Mutational analysis of a minibinder against ribosome-binding factor A

The starting design was a three-helix minibinder of 67 residues, lying across strands and helices of ribosome-binding factor A from an unclassified member of candidate division Zixibacteria. All structures and binding effects described here, however plausible, were computed rather than measured.

Target sequence: MKRFNRADRVKSQILRDIQTMLEQELAAKIKGMVTFTDVEISGDLRYATVYYSVLGQEEQKKQAAQYLGGIQKRVQSDLGSLLRLKHTPEIKFAFDPSIERGMRIEQLLNEIEQEKKQSGLDHS

Starting design: QSRYYRIALRFLAQFARERYGIEPPEDEDEDEDERAERVLQRFFDYAEKNGKEGIARRMRELLEEMA

Modelled complex:
């Protein structure tokens, strides 16, 4: 059973809201795949760090960092409307370097895409 | 569940949504890990029905490796 306190509930809600708000936008802007992995929030709920991982080359990682950095204020504002907190936490995004096995995931997904194209009699 | 497992789960579920059109369940009480698990289970069911059991097996093996 997960232990819940106010910070844990806010972290979980932020993660869900961020993923929902940004998934399609990031898919349109970043050639790799970006997902959000965790949120850390300060004890006073004034600051939140949203961690993300990227499947892609260093270029896609740089694109993701630049894009996410450019939208931090907008995301904070949109999140404030959803959370209804007295003070909306200041949002920053941080790359999650712990995905050392990301190449295995990317390799599998590439293989599946190649098999789909070949097996599909894709009329194409 | 390890951090690598959770990350892999999220990416595979996102892939299933984007590339195979697997829709997430409508349950606002689930966290993102639970939602990803349900999306991926739906993908596995789709794969079985459509002759893609090999893909489902390879995804399960990857998740087990990440656990």
């Amino acid at each position: 059973m997960k232990r819940f306190n106010r910070a844990d509930r806010v972290k979980s809600q932020i993660l869900r809201d961020i993923q929902t708000m940004l998934e399609q936008e990031l898919a349109a802007k970043i050639k790799g795949m970006v997902t959000f992995t965790d949120v850390e929030i300060s004890g006073d709920l004034r600051y939140a760090t949203v961690y993300y991982s990227v499947l892609g080359q260093e270029e896609q990682k740089k694109q993701a960092a630049q894009y996410l950095g450019g939208i931090q204020k907008r995301v904070q504002s949109d999140l404030g409307s959803l959370l209804r907190l007295k003070h909306t936490p200041e949002i920053k995004f941080a790359f999650d370097p712990s995905i050392e096995r990301g190449m295995r995931i990317e390799q599998l997904l590439n293989e599946i895409e190649q098999e789909k194209k070949q097996s599909g009699l894709d009329h194409s | 569940q390890s951090r690598y497992y959770r990350i892999a789960l999220r990416f595979l579920a996102q892939f299933a949504r984007e590339r195979y059109g697997i829709e997430p369940p409508e349950d606002e009480d689930e966290d993102e890990d639970e939602r990803a698990e349900r999306v991926l289970q739906r993908f596995f069911d789709y794969a079985e029905k459509n002759g893609k059991e090999g893909i489902a097996r390879r995804m399960r093996e990857l998740l087990e490796e990440m656990a």

The binder's first helix crossed the target strand spanning Met33 to Asp38 and ran beside the target's helical stretch from Ser98 to Lys116. Its third helix met that same stretch, while its second helix and the preceding loop approached target Leu15 and Arg16. Each step mutated the best design so far. Throughout, mutated residues belong to the binder and their contact partners to the target.

1. R10I, Q14I and R17Y were made together. Arg10 had hydrogen-bonded to the backbone of Phe36, Gln14 to Thr35 and the backbone of Val34, and Arg17 had paired with Glu23. Predicted binding was weaker. The variant could not be placed reliably, so blaming the loss of these polar groups was only an inference.

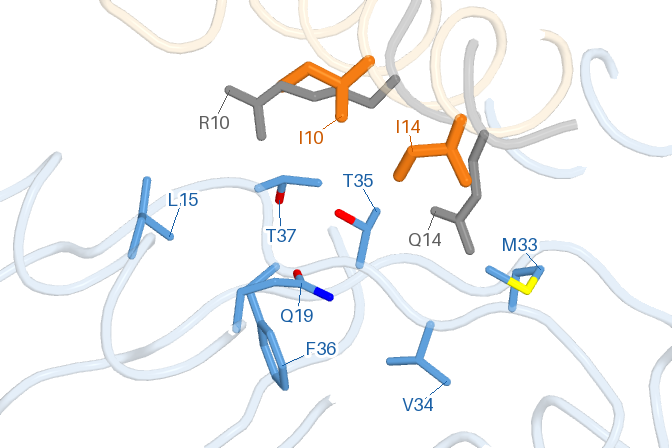
Q14I and R10I near target Val34, Thr35 and Phe36, with old side chains gray, new ones orange and target residues blue. The close-ups each come from a single predicted structure, whose polar contacts are dashed; some don't hold up in repeat predictions, and the text doesn't count them.

2. R3E, R10A and R19N replaced three arginines. Arg3 had formed salt bridges with Asp38 and Asp96, Arg10 had bonded to the Phe36 backbone, and Arg19 had paired with Glu113. The combination was expected to reduce affinity, and its pose was uncertain. A glutamate facing target aspartates may have contributed.

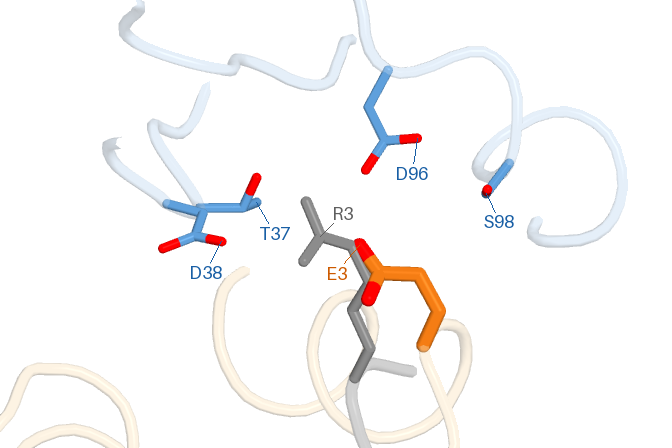
R3E beside target Asp38, Asp96 and Ser98.

3. R10N, R35E and M66V altered all three helices. Arg10 had reached the Phe36 backbone, Arg35 had lain near the like-charged Arg16, and Met66 had rested against Arg101 and Ile105. The modelled interaction got weaker. No dependable structure emerged to explain why, and the starting design was retained.

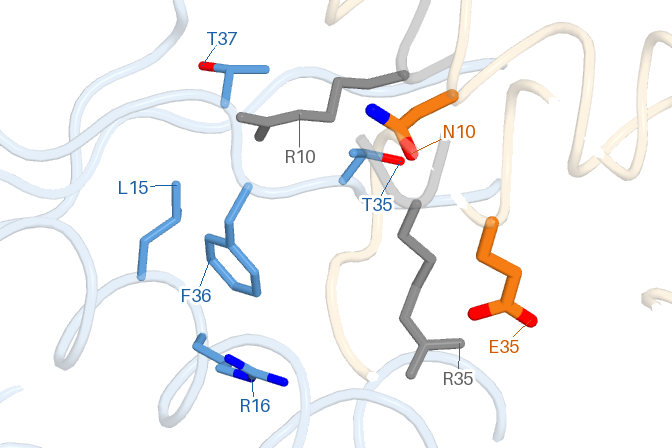
R10N and R35E with target Arg16, Phe36 and Thr37.

4. E18L changed a first-helix glutamate that had sat close to target Glu23. Predicted binding was much stronger, and the mutation was carried forward. Leu18 nestled against Glu23 and Ala27, probably replacing repulsion between two carboxylates with useful nonpolar contact.

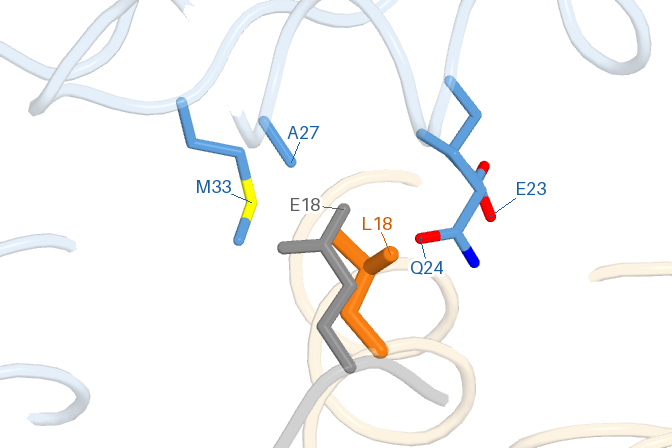
E18L beside target Glu23, Ala27 and Met33.

5. R3Y, R35W and L62F introduced three aromatic rings. In the Leu18 design, Arg3 had engaged Asp96 and Ser98, Arg35 had touched Arg16, and Leu62 had lain among Arg104, Ile105 and Leu108. The set was predicted to be severely damaging. Tyr3 hydrogen-bonded to Asp96, Trp35 met Arg16 and Thr20, and Phe62 kept the leucine's partners. Binder Ala8 lost target Ile105, so the added bulk may have shifted the first helix.

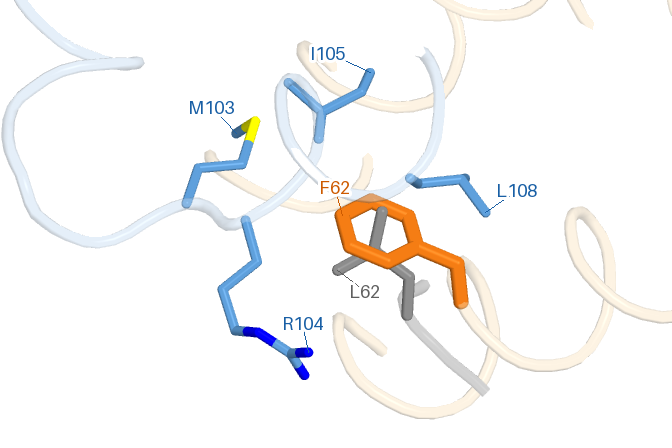
L62F among target Arg104, Ile105 and Leu108.

6. R3Y alone replaced the arginine that had formed a salt bridge with Asp96 and a hydrogen bond with Ser98. It was predicted to be tolerated, with no clear gain, and was not adopted. Tyr3 hydrogen-bonded to Asp96 and still touched Ser98, apparently compensating for the lost charge. The damage in step 5 therefore probably involved R35W, L62F or both.

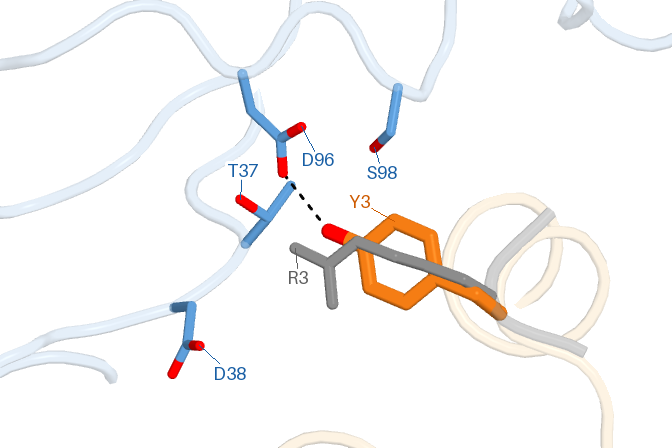
R3Y beside target Asp96 and Ser98.

7. L12K put a lysine where leucine had only grazed Ile105, Leu108 and Leu109. The modelled interaction became far weaker, with no trustworthy pose. Although the original contacts were light, these nonpolar target residues probably offered a charge nothing in return for the water it would shed.

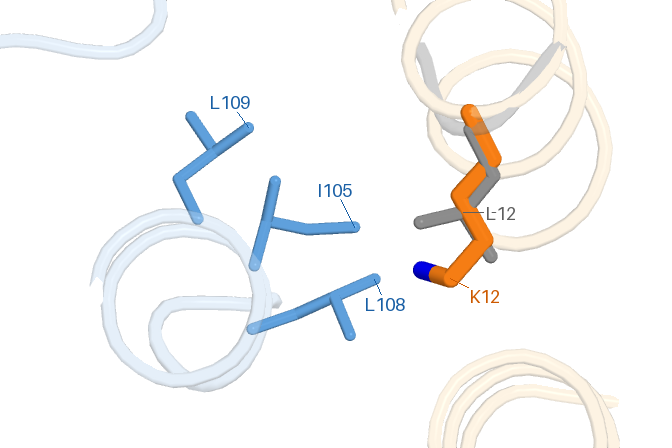
L12K facing target Ile105, Leu108 and Leu109.

8. R10G removed a side chain that had lain against Thr37 and hydrogen-bonded to the backbone of Phe36 and Thr37. Predicted binding was weaker. Gly10 merely brushed Thr35, and binder Gln14 lost its hydrogen bonds to target Gln19 and Thr35. Lost packing and glycine's poor helix propensity were both plausible causes.

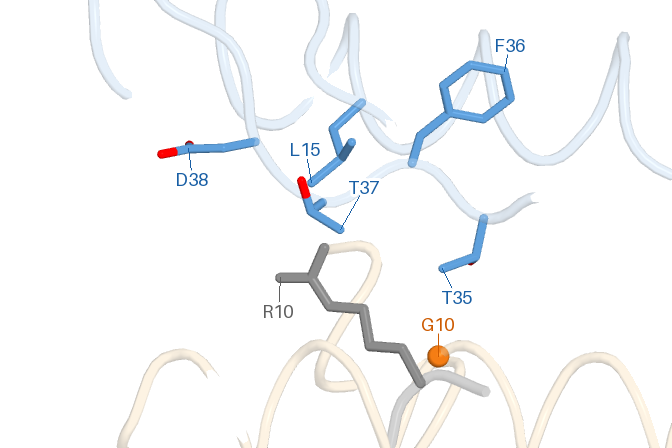
R10G beside target Thr35, Phe36 and Thr37.

9. E28Q neutralized a loop residue in marginal contact with Arg16. Predicted binding was essentially unchanged, and Glu28 was kept. Gln28 was just as peripheral, suggesting that this charge mattered little.

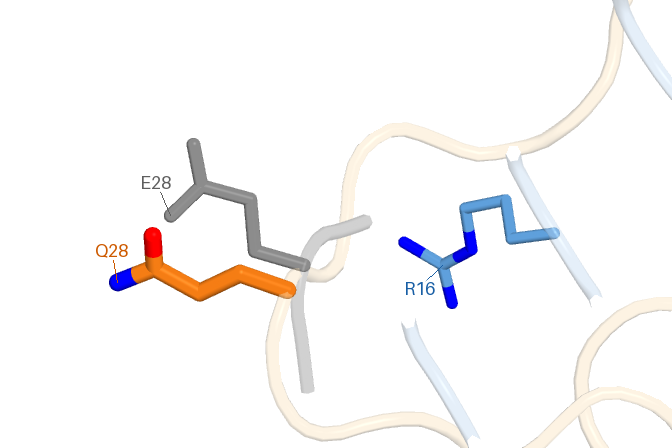
E28Q near target Arg16.

10. F11E, R35E and E65D were combined. Phe11 had covered the strand residues Met33 to Thr35 and Ser53 to Leu55, Arg35 had touched Arg16, and Glu65 had paired with Arg104. These mutations were expected to reduce affinity sharply, and no pose could be assigned with confidence. Burying a carboxylate at position 11 seemed the likeliest cause, although that mutation was not tested alone.

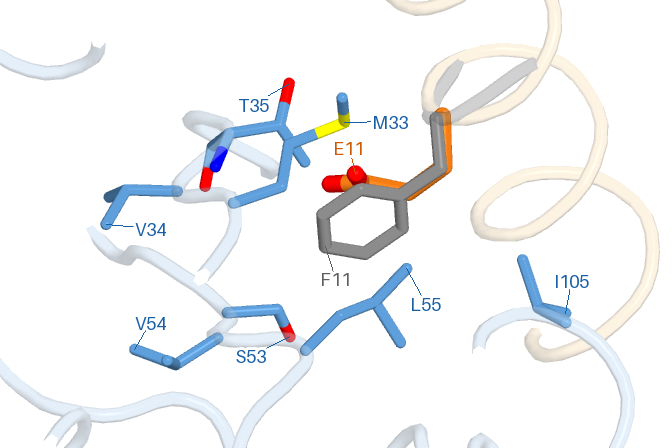
F11E, overlaid on the earlier design's pose, with target Met33, Thr35 and Leu55.

11. L18Q exchanged the leucine lying against Glu23 and Ala27 for a neutral amide. The modelled interaction got weaker. Gln18 still touched Glu23 but not Ala27, suggesting that leucine's advantage involved nonpolar packing as well as removal of the negative charge.

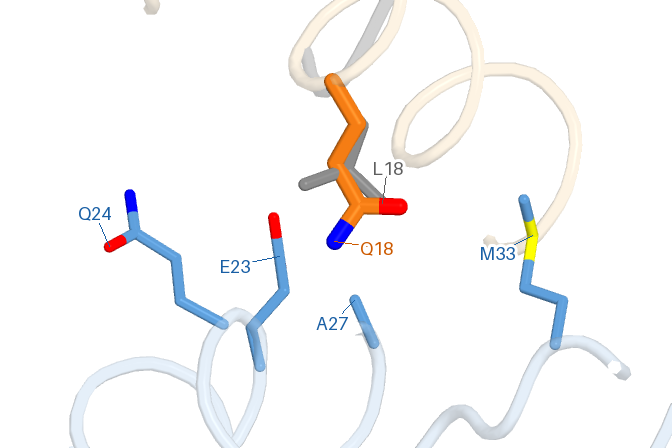
L18Q beside target Glu23 and Ala27.

12. L18K brought a positive charge to the same site beside Glu23 and Ala27. Predicted binding was much weaker. Lys18 formed no salt bridge with Glu23 and scarcely reached Ala27. Despite its acidic neighbour, the position appeared to prefer a hydrophobic side chain to either charge.

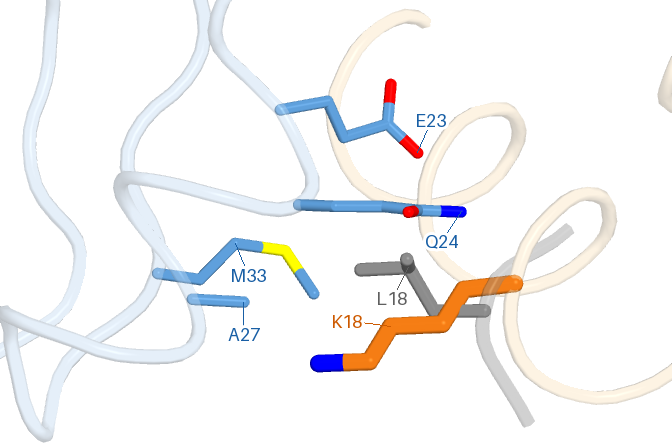
L18K beside target Glu23 and Ala27.

13. Y4L, R10L and F11M all fell in the first helix. Tyr4 had touched Ser98 and Ile99, Arg10 had bonded to the backbone of Phe36 and Thr37, and Phe11 had covered the strands around Met33 and Leu55. The set was predicted to be advantageous, and all three mutations joined E18L in the best design so far. Leu4 met Arg101, Leu10 lay against Thr37, and Met11 reached from Met33 and Thr35 to Ile99, Ile105 and Leu109. Binder Arg3 and Arg6 also gained salt bridges with target Asp38. Flexible methionine may have suited the space between strand and helix, but this step could not apportion the credit.

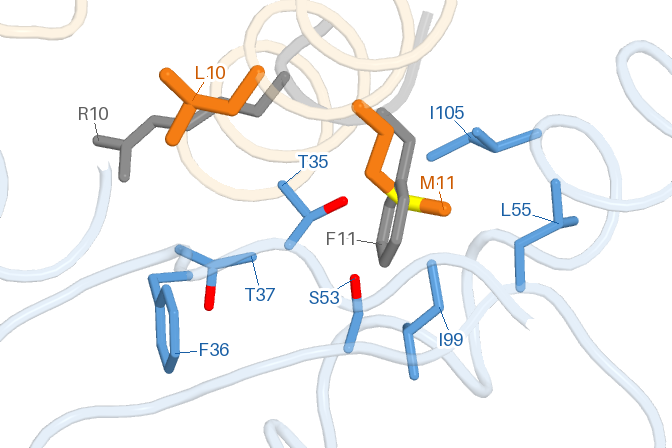
F11M and R10L with target Thr35, Thr37, Ile99 and Ile105.

14. L10R and L18E restored two starting residues, alongside Q41E. Leu10 had touched Thr37, Leu18 had met Glu23, Ala27 and Met33, and Gln41 had had no consistent partner. The modelled interaction became far weaker, and the binder's placement was unresolved. Renewed repulsion from target Glu23 probably contributed, in keeping with step 4.

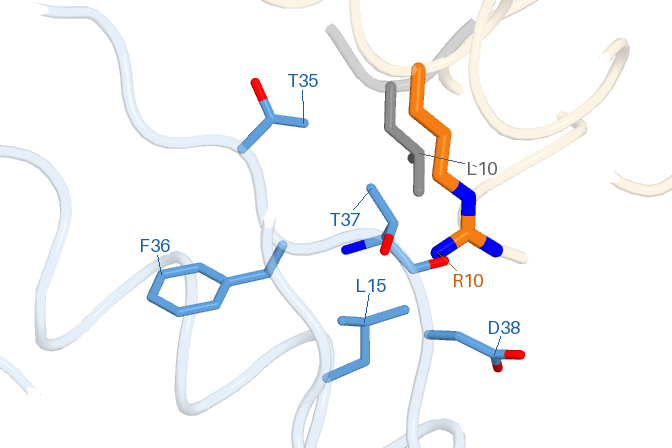
L10R near target Phe36, Thr37 and Asp38.

15. E26P changed a loop residue that had made no lasting contact with the target. It was expected to reduce affinity. Pro26 likewise had no steady partner, but binder Gln14 and Glu32 lost contacts with target Gln19. Proline may have acted indirectly by restricting the loop's shape.

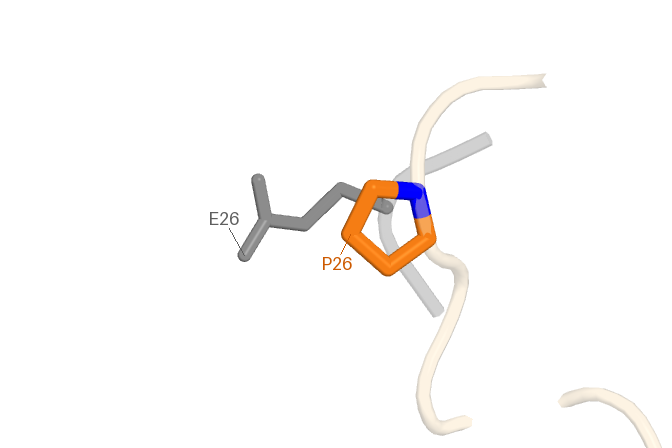
E26P, with no target residue close enough to be drawn.

16. L10R alone replaced the leucine resting on Thr37. Predicted binding was weaker. Arg10 hydrogen-bonded to the Thr37 backbone, but no longer packed against that residue, and binder Arg6 lost its salt bridge with target Asp38. This isolated a benefit of Leu10, perhaps because it covered Thr37 without crowding the binder's nearby arginines with more positive charge.

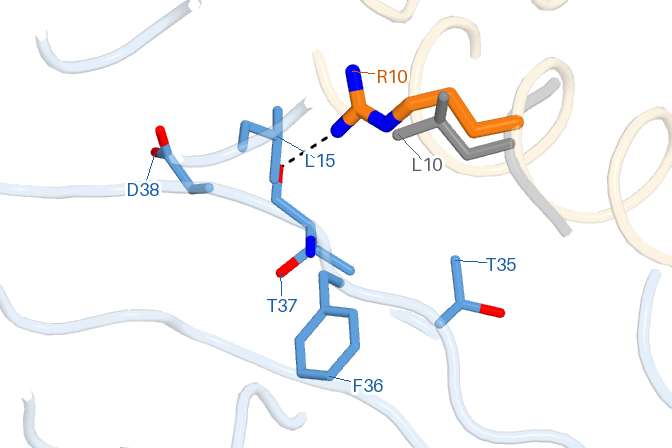
L10R beside target Thr37 and Asp38.

17. L18V, E32K and L62F were made together. Leu18 had contacted Glu23, Ala27 and Met33, Glu32 had touched Leu15 and Gln19, and Leu62 had lain among Arg104, Ile105 and Leu108. The combination was predicted to be highly damaging. Val18 reached only Met33, Lys32 kept Leu15 and hydrogen-bonded to Gln19, and Phe62 retained its neighbours. As in step 5, binder Ala8 lost target Ile105. Valine may have been too short and phenylalanine too bulky, though neither was tested separately.

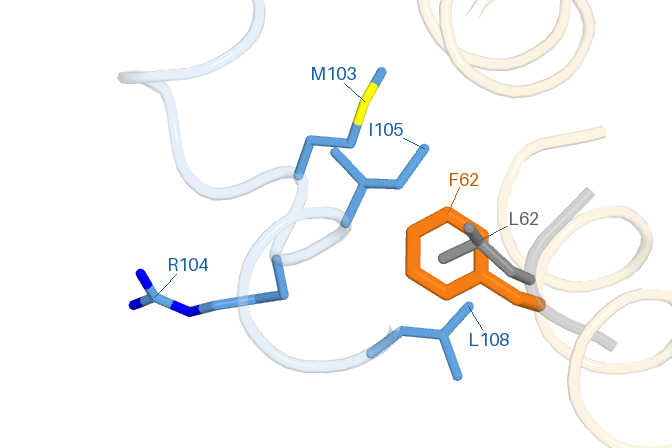
L62F beside target Arg104, Ile105 and Leu108.

The best design overall came from step 13 and carried Y4L, R10L, F11M and E18L. Its predicted binding was much stronger than that of the starting design, and its interface was modelled with confidence.

Final design: QSRLYRIALLMLAQFARLRYGIEPPEDEDEDEDERAERVLQRFFDYAEKNGKEGIARRMRELLEEMA

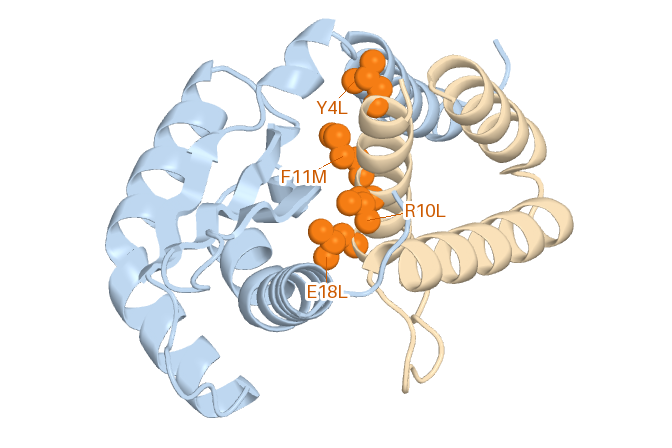
The final complex, with the target pale blue, the binder pale orange and side chains that differ from the start as orange spheres.

Taken together, the predictions favored a first helix presenting a largely nonpolar face. The clearest preferences were leucine at binder position 18, against target Glu23, Ala27 and Met33, and leucine at position 10, over target Thr37. Binder Met11, Leu12 and Phe15 supplied hydrophobic contact between target Met33 and the helix bearing Ile105 and Leu109, which binder Leu62 also touched. Polar contacts surrounded this core, though their individual value was not established: binder Gln14 bonded to target Gln19, Val34 and Thr35, binder Arg3 and Arg6 paired with target Asp38, and binder Arg58 and Glu65 met opposite charges on the target helix.

The predictions disfavored charge or an amide at binder position 18, lysine at 12, glycine at 10 and proline at 26. Combined mutations also cast doubt on an acid at 11, a shorter side chain at 18 and an aromatic ring at 62.